Designing a minibinder for a DKNYY family protein from Lishizhenia

The target, possibly a single domain of the full protein: MKFLRYLILPLLLFSCKKEATTIDFGYDYFGLQEGRFVVYDGMYIFHDKNLVPAHDTTFYKLKTLVGKDYIDNSGRTAREFTRFLWNDATQEWEFKDLYTAIIDGGKAELVEENQRRIKLVFAVTEDKTWDENAYNTQEEINCRYASIGASRTINGIALDTTVAVIKNEYFTFYDHERSYEVYAKGVGMVKKYYQDLRILGEDSTVIETGIEEFLTLTDFGIE

The starting binder: MSDEKVTARFYVDVTNADGKIVPYLIEEEVPADITDAQVDNIIYEIAVALFMALTDGDDPDFKGKGITSMIIRPRVEGRDDD

Predicted starting complex, target first:
């Protein structure tokens, strides 16, 4: 009698196992798989109304590569995030810089030039707002999501699930500052626009000085 | 700015990573007294519009190849090189 009661209890526990359902927080928008590379067409524009040309345009190619993981000084699992520029003269990728990429505490962080920046906040939902610079001393950059889950085609590459991060829409008579980044599931960043412009006060069609930067995905994969 | 309008033609050569040159022609109605600075601004606007259109699309000359240069040559009707 006593042994039968004990046997029934273990059998009931074994029979209750369910298939796990994964909850999608959007971690794979950040693209931290080891060996993940992304290649971009870049266009950089330097504006100065006193120069000829007043709008100096440079085309370039940028490659990013997710490296091996390691434990950082604060005990977090981090990954190397290396950037390369294409050298047309040598036909080679040249080292540009080394960043650190981390997903920790519901945030995707990129350490760029010794500045800890929050690129994404998880779960990826429309109600999220954050300061990209919350962990450094630079001016606040207010970020929000837009177009969550939107499909896109960039350079003929179909991207089924993307999100836009809208950053710091700052607009005065003299200063136009804004940026956005688009992230795709299984890839990482696939598009970037950045502007920081000083506008001539009496003629809003004239850029006094500033920069614009455009990045668009051309290729991605695993190395 | 003048009320009189003339045609400005922008002859654009876009070079892909394979070295292929793809030509475009853009026409605009502009004031007859348009300045060189204003023409330079239109050239900048064309460069941005073409970069976005070609890199956001599936044009076979640029898909997977990218853009290595643009050369934009303005011709304003009624000027020395019209």

All structures and effects here are computational: prediction, not an assay, decides each outcome.

1. The first step combines Val48→Ala, Phe62→Thr and Gly66→Ser. Val48, on the binder's first helix, rests against the target's Phe214, while the loop residues Phe62 and Gly66 only graze the target. Together, the substitutions hurt predicted binding, so the starting design remains the reference, the best so far. The variant cannot be placed reliably on the target. Alanine may leave a gap beside Phe214, but either loop substitution could also be responsible.

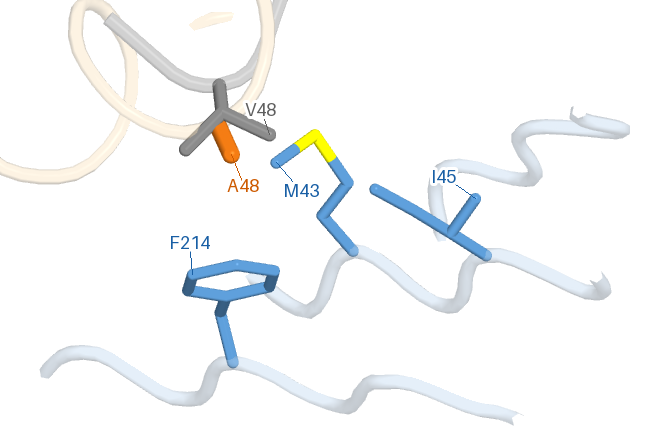
Val48→Ala near the target's Met43, Ile45 and Phe214, with the old side chain in gray, the new one in orange and target residues in blue. Each close-up shows one of several predicted models, with close polar atoms joined by dashes; the text goes by what most predictions agree on, which may be fewer bonds.

2. The binder's loop residue Asp56 forms a salt bridge with the target's Lys191. Asp56→Glu yields a binder predicted to be about equivalent to the reference, and it is not kept. The longer acid makes the same bridge, which probably explains the tie, although the binder's Lys65 loses a backbone hydrogen bond to the target's Lys61.

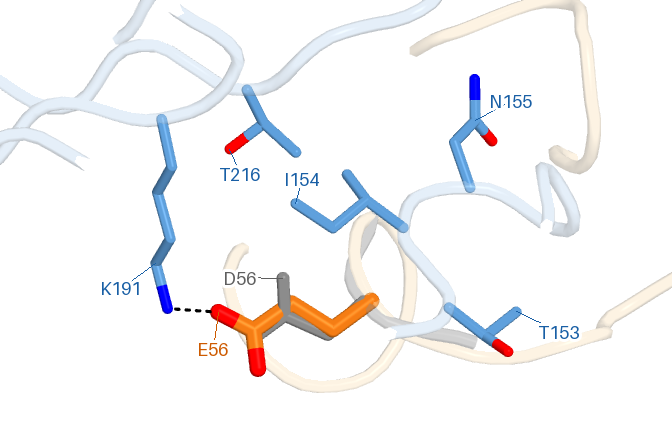
Asp56→Glu with the target's Ile154, Asn155 and Lys191.

3. Next come Asn41→Leu, Tyr44→His and Gly66→Tyr. Asn41 and Gly66 are at the fringe of the interface, whereas the helix residue Tyr44 nestles among the target's Ile45, His47, His55, Ile207 and Glu212, and hydrogen-bonds to that glutamate. The combination seems to hurt predicted binding and is dropped. No dependable binding arrangement emerges. Shrinking such a well-connected ring is a plausible cause, though a bulky tyrosine might also disturb the loop.

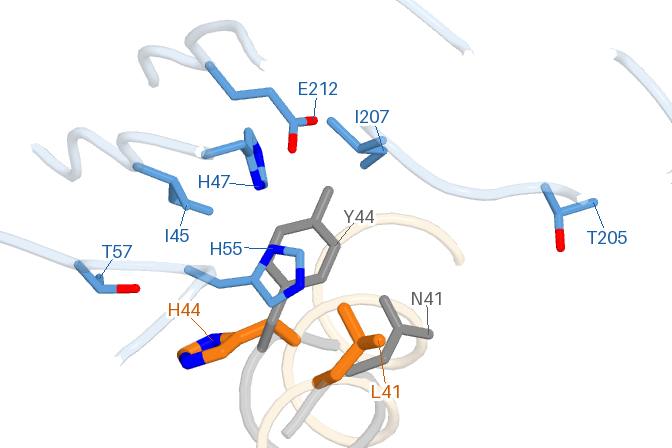
Tyr44→His and Asn41→Leu with the target's Ile45, His47, His55, Thr205, Ile207 and Glu212.

4. This step makes Asp56→Ile, Gly64→Asn and Met70→Ile. Asp56 pairs with the target's Lys191, Gly64 brushes its Asn155 and Thr218, and Met70, on the binder's third strand, leans on its Phe59. This form is predicted to grip the target less tightly, so the reference stands. Its position on the target is uncertain. Isoleucine cannot form a salt bridge, but that loss cannot be separated from the other substitutions.

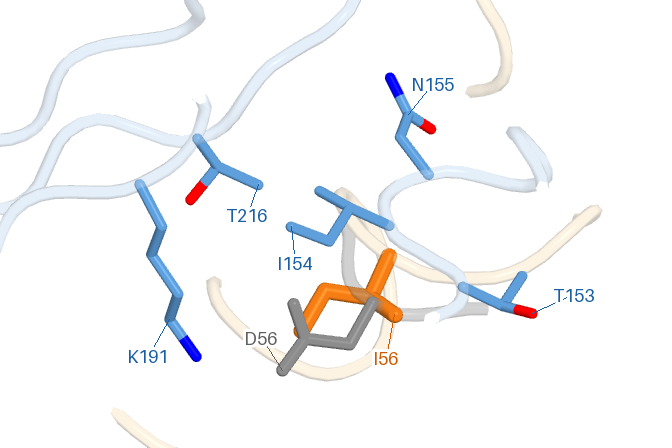
Asp56→Ile with the target's Ile154, Asn155 and Lys191.

5. Ala17→Pro, Asp40→Pro and Tyr44→Lys arrive together. Ala17 and Asp40 lightly touch the target's Lys61 and His55, respectively, and Tyr44 occupies the site around its Ile45 and Glu212. The trio weakens modelled binding and is discarded. Again, no reliable complex is predicted. Lysine lacks tyrosine's flat packing surface, and proline can disrupt a helix at position 40, so there is more than one suspect.

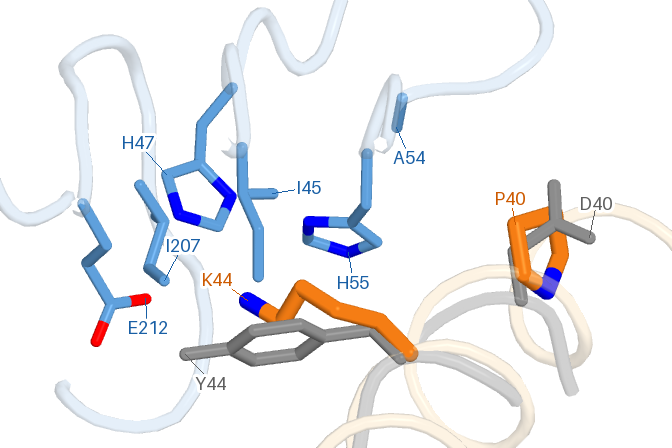
Tyr44→Lys and Asp40→Pro, with the variant laid onto the earlier design's pose, near the target's Ile45, His47, His55 and Glu212.

6. The binder's helix residue Phe51 lies across the target's Asp41, Gly42, Met43, Phe59 and Phe214. Phe51→Trp yields a tighter predicted binder, which becomes the reference. Tryptophan keeps those neighbors and also reaches the target's Thr216. Its broader ring probably covers this largely nonpolar stretch of strands more fully, with the target's glycine leaving room for it.

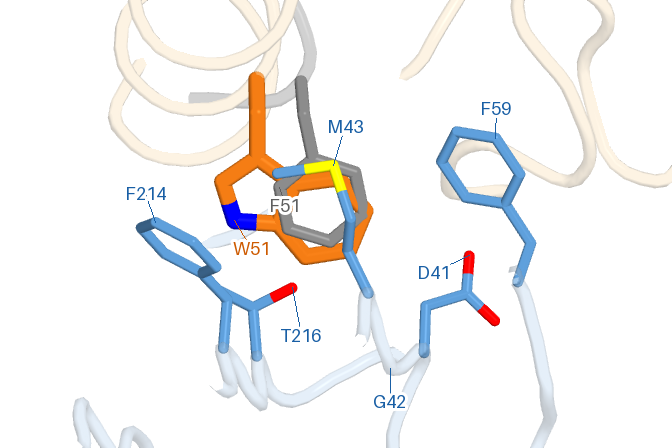
Phe51→Trp with the target's Gly42, Met43, Phe59, Phe214 and Thr216.

7. Now Ala47→Ser and Leu54→Phe accompany Asp56→Gln. The helix residues Ala47 and Leu54 skim the target's Met43 and Asn155, respectively, while Asp56 bridges to its Lys191. The set seems to hurt computed binding and is not adopted. Neither Ser47 nor Phe54 holds a consistent contact, Gln56 only grazes the target's Asn155 and Lys191, and Trp51 loses touch with the target's Thr216. The missing negative charge is a reasonable explanation, though it is not tested alone here.

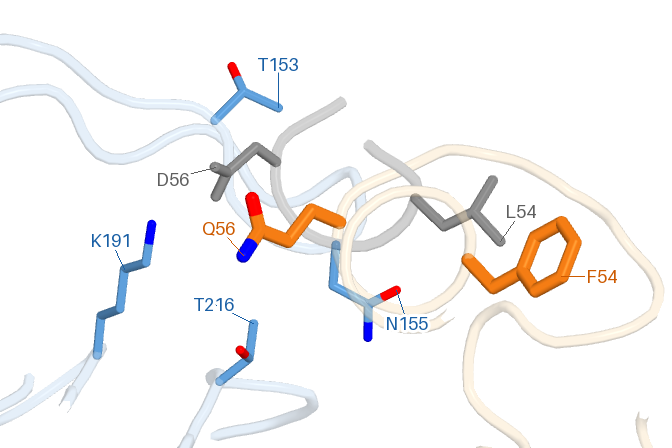
Asp56→Gln and Leu54→Phe with the target's Thr153, Asn155, Lys191 and Thr216.

8. Ala47→Lys replaces the small helix residue that just reaches the target's Met43. The lysine form is predicted to grip the target more tightly and takes over as the reference. Lys47 lies against the target's Thr57 and hydrogen-bonds to it. A long side chain with a polar tip apparently spans a gap that alanine leaves open.

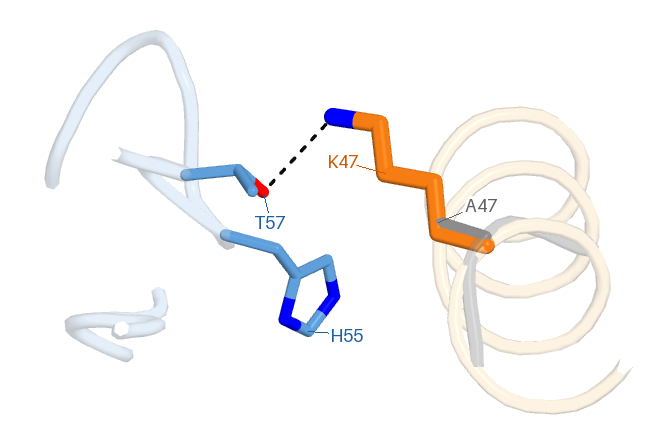
Ala47→Lys with the target's His55 and Thr57.

9. This step tries Ala17→Ser, Phe62→Asn and Arg75→His. In the reference, neither Ala17, in a loop, nor Arg75, on the third strand, consistently meets the target, and Phe62 brushes its Asn155. The combination helps predicted binding, and all three are carried forward. Ser17 hydrogen-bonds to the target's Lys61, Asn62 skims its Asn155 and Gly156, and His75 stays clear. The binder's Thr55 also settles against the target's Asn155. The serine hydroxyl offers the most direct explanation, but the credit belongs to the group.

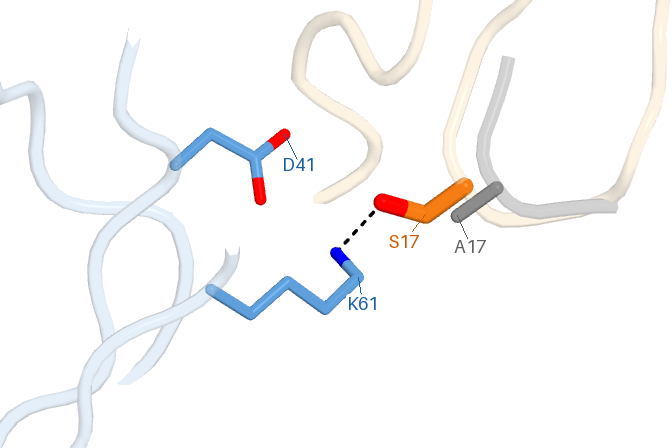
Ala17→Ser with the target's Asp41 and Lys61.

10. Ser17→Ala is paired with Tyr44→His, replacing the hydrogen-bond partners of the target's Lys61 and Glu212. The pair yields a far looser predicted binder and is rejected. Ala17 loses its hydrogen bond. His44 still bonds to Glu212 and touches the target's Ile45, His47 and His55, but no longer fits snugly against Ile207 or Glu212. A new hydrogen bond from the binder's Asn41 to the backbone of the target's Thr205 does not make up the difference. Tyrosine's larger ring probably matters, although the serine's loss may share the blame.

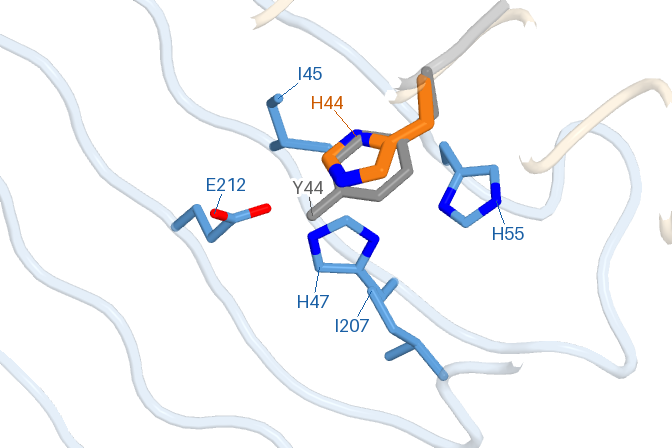
Tyr44→His with the target's Ile45, His47, His55, Ile207 and Glu212.

11. The binder's Gly64 now shares a backbone hydrogen bond with the target's Asn155. Gly64→Leu seems to do little to predicted binding, and the reference is unchanged. The bond disappears and leucine finds no lasting partner, which suggests that this loop contact is dispensable.

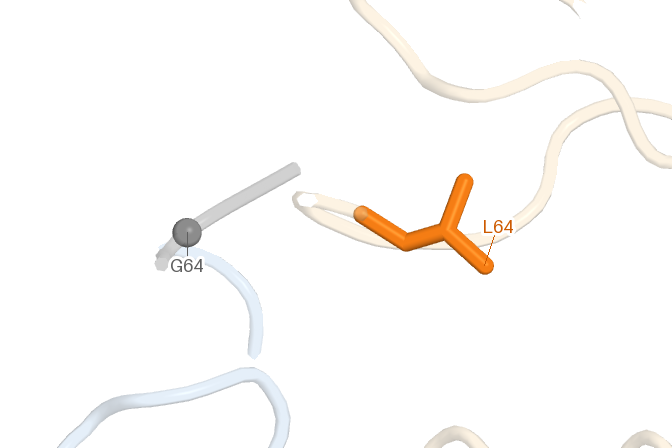
Gly64→Leu, with the old binder laid onto the new pose and no target residue close enough to be drawn.

12. Trp51→Gln replaces the ring that stretches from the target's Phe59 to its Thr216. The glutamine form is expected to grip less tightly, so tryptophan stays. Gln51 retains contact only with the target's Met43 and Phe214. With tryptophan ahead of both phenylalanine and glutamine, this site appears to reward a broad aromatic surface.

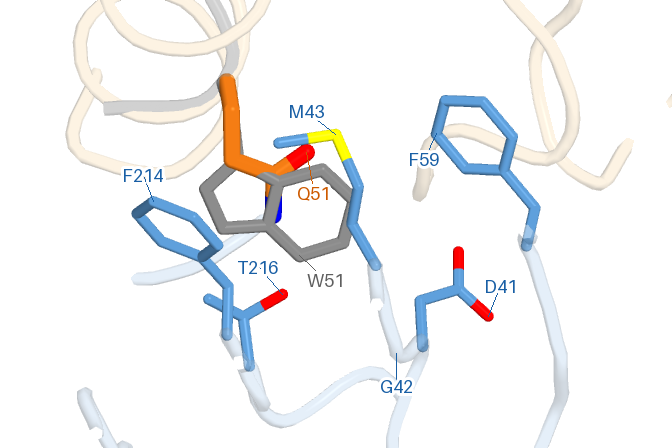
Trp51→Gln with the target's Gly42, Met43, Phe59, Phe214 and Thr216.

13. Leu54→Lys alters a helix residue in glancing contact with the target's Asn155. It neither helps nor hurts predicted binding appreciably and is left behind. Lysine makes the same faint contact, as might be expected at the edge of an interface. Trp51 loses contact with the target's Thr216 at no clear cost, so that contact alone is unlikely to explain tryptophan's advantage.

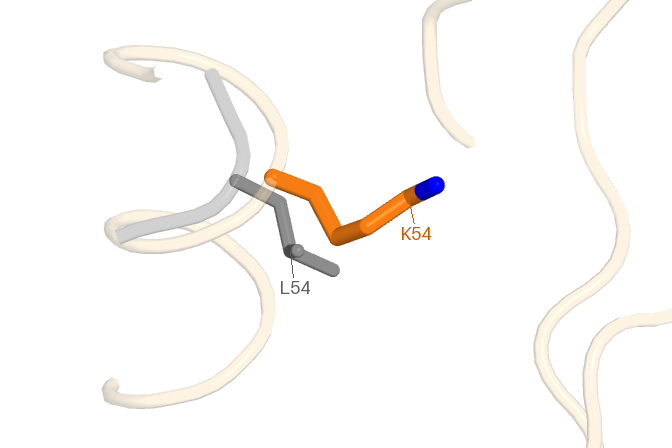
Leu54→Lys, with no target residue close enough to be drawn.

14. Asp56→Glu and Gly64→Leu return together, at the positions that bond to the target's Lys191 and Asn155, respectively. They yield a tighter predicted binder, the new reference. Glu56 forms salt bridges with both Arg152 and Lys191 of the target and lies against its Arg152 and Ile154. The binder's Gly57 gains a backbone hydrogen bond to the target's Thr153, while Thr55 loses side-chain packing with Asn155, and Leu64 has no stable contact. Glutamate's extra reach probably helps, yet each substitution was neutral alone. Since step 2 used an earlier binder, the benefit may depend on Leu64, on the substitutions adopted since, or on both.

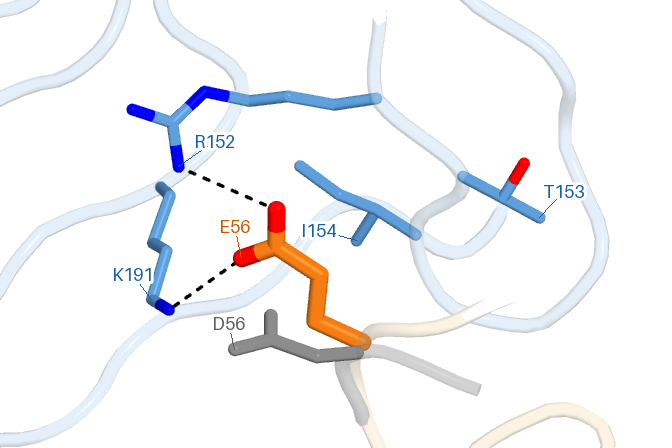
Asp56→Glu with the target's Arg152, Thr153, Ile154 and Lys191.

15. Glu56→Ala removes the acid that pairs with the target's Arg152 and Lys191. The substitution seems to hurt modelled binding, so glutamate stays. Ala56 only brushes the target's Thr153 and Ile154. The salt bridges vanish, along with backbone hydrogen bonds from the binder's Gly57 and Gly66, though Thr55 regains its packing with the target's Asn155. The acid likely helps position the whole loop, consistent with the losses in the variants carrying isoleucine or glutamine here.

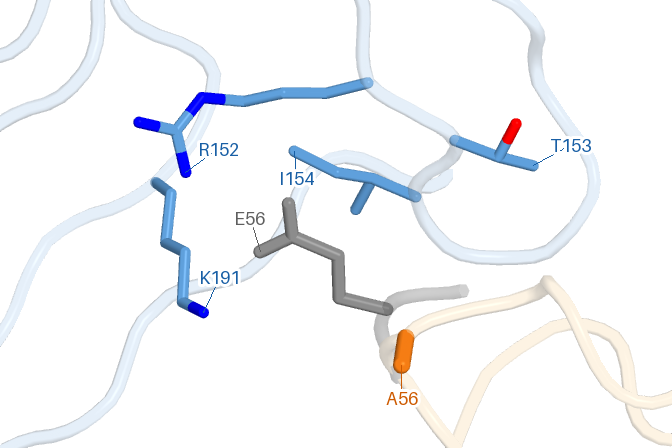
Glu56→Ala with the target's Arg152, Thr153, Ile154 and Lys191.

The best design is the one from step 14, carrying Ala17→Ser, Ala47→Lys, Phe51→Trp, Asp56→Glu, Phe62→Asn, Gly64→Leu and Arg75→His. It is predicted to bind far better than the starting design, with a confidently modelled interface.

Its sequence: MSDEKVTARFYVDVTNSDGKIVPYLIEEEVPADITDAQVDNIIYEIKVALWMALTEGDDPDNKLKGITSMIIRPHVEGRDDD

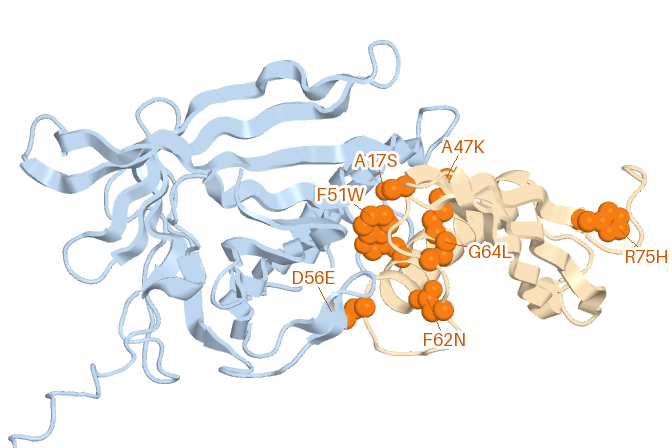
The whole final complex, with the target in pale blue, the binder in pale orange and side chains that differ from the start as orange spheres.

For this target, the predictions favor a helix that lays large aromatic side chains across the strands. The binder's position 51 prefers tryptophan, over the target's Met43, Phe59 and Phe214. Tyrosine looks worth preserving at 44, between the target's Ile45, Ile207 and Glu212, although it was never replaced alone. The binder's Val48 and Met52 add nonpolar contact with the target's Phe214, and Ile67 and Met70 do the same with its Phe59.

Around that core, the predictions favor polar side chains that can reach a partner: glutamate at 56 for the target's Arg152 and Lys191, lysine at 47 for its Thr57 and, less certainly, serine at 17 for its Lys61. The binder's positions 54 and 64 tolerate the single substitutions tried. The moves to avoid are trading the ring at 51 for a smaller polar group, removing the negative charge at 56 and, probably, giving up Tyr44.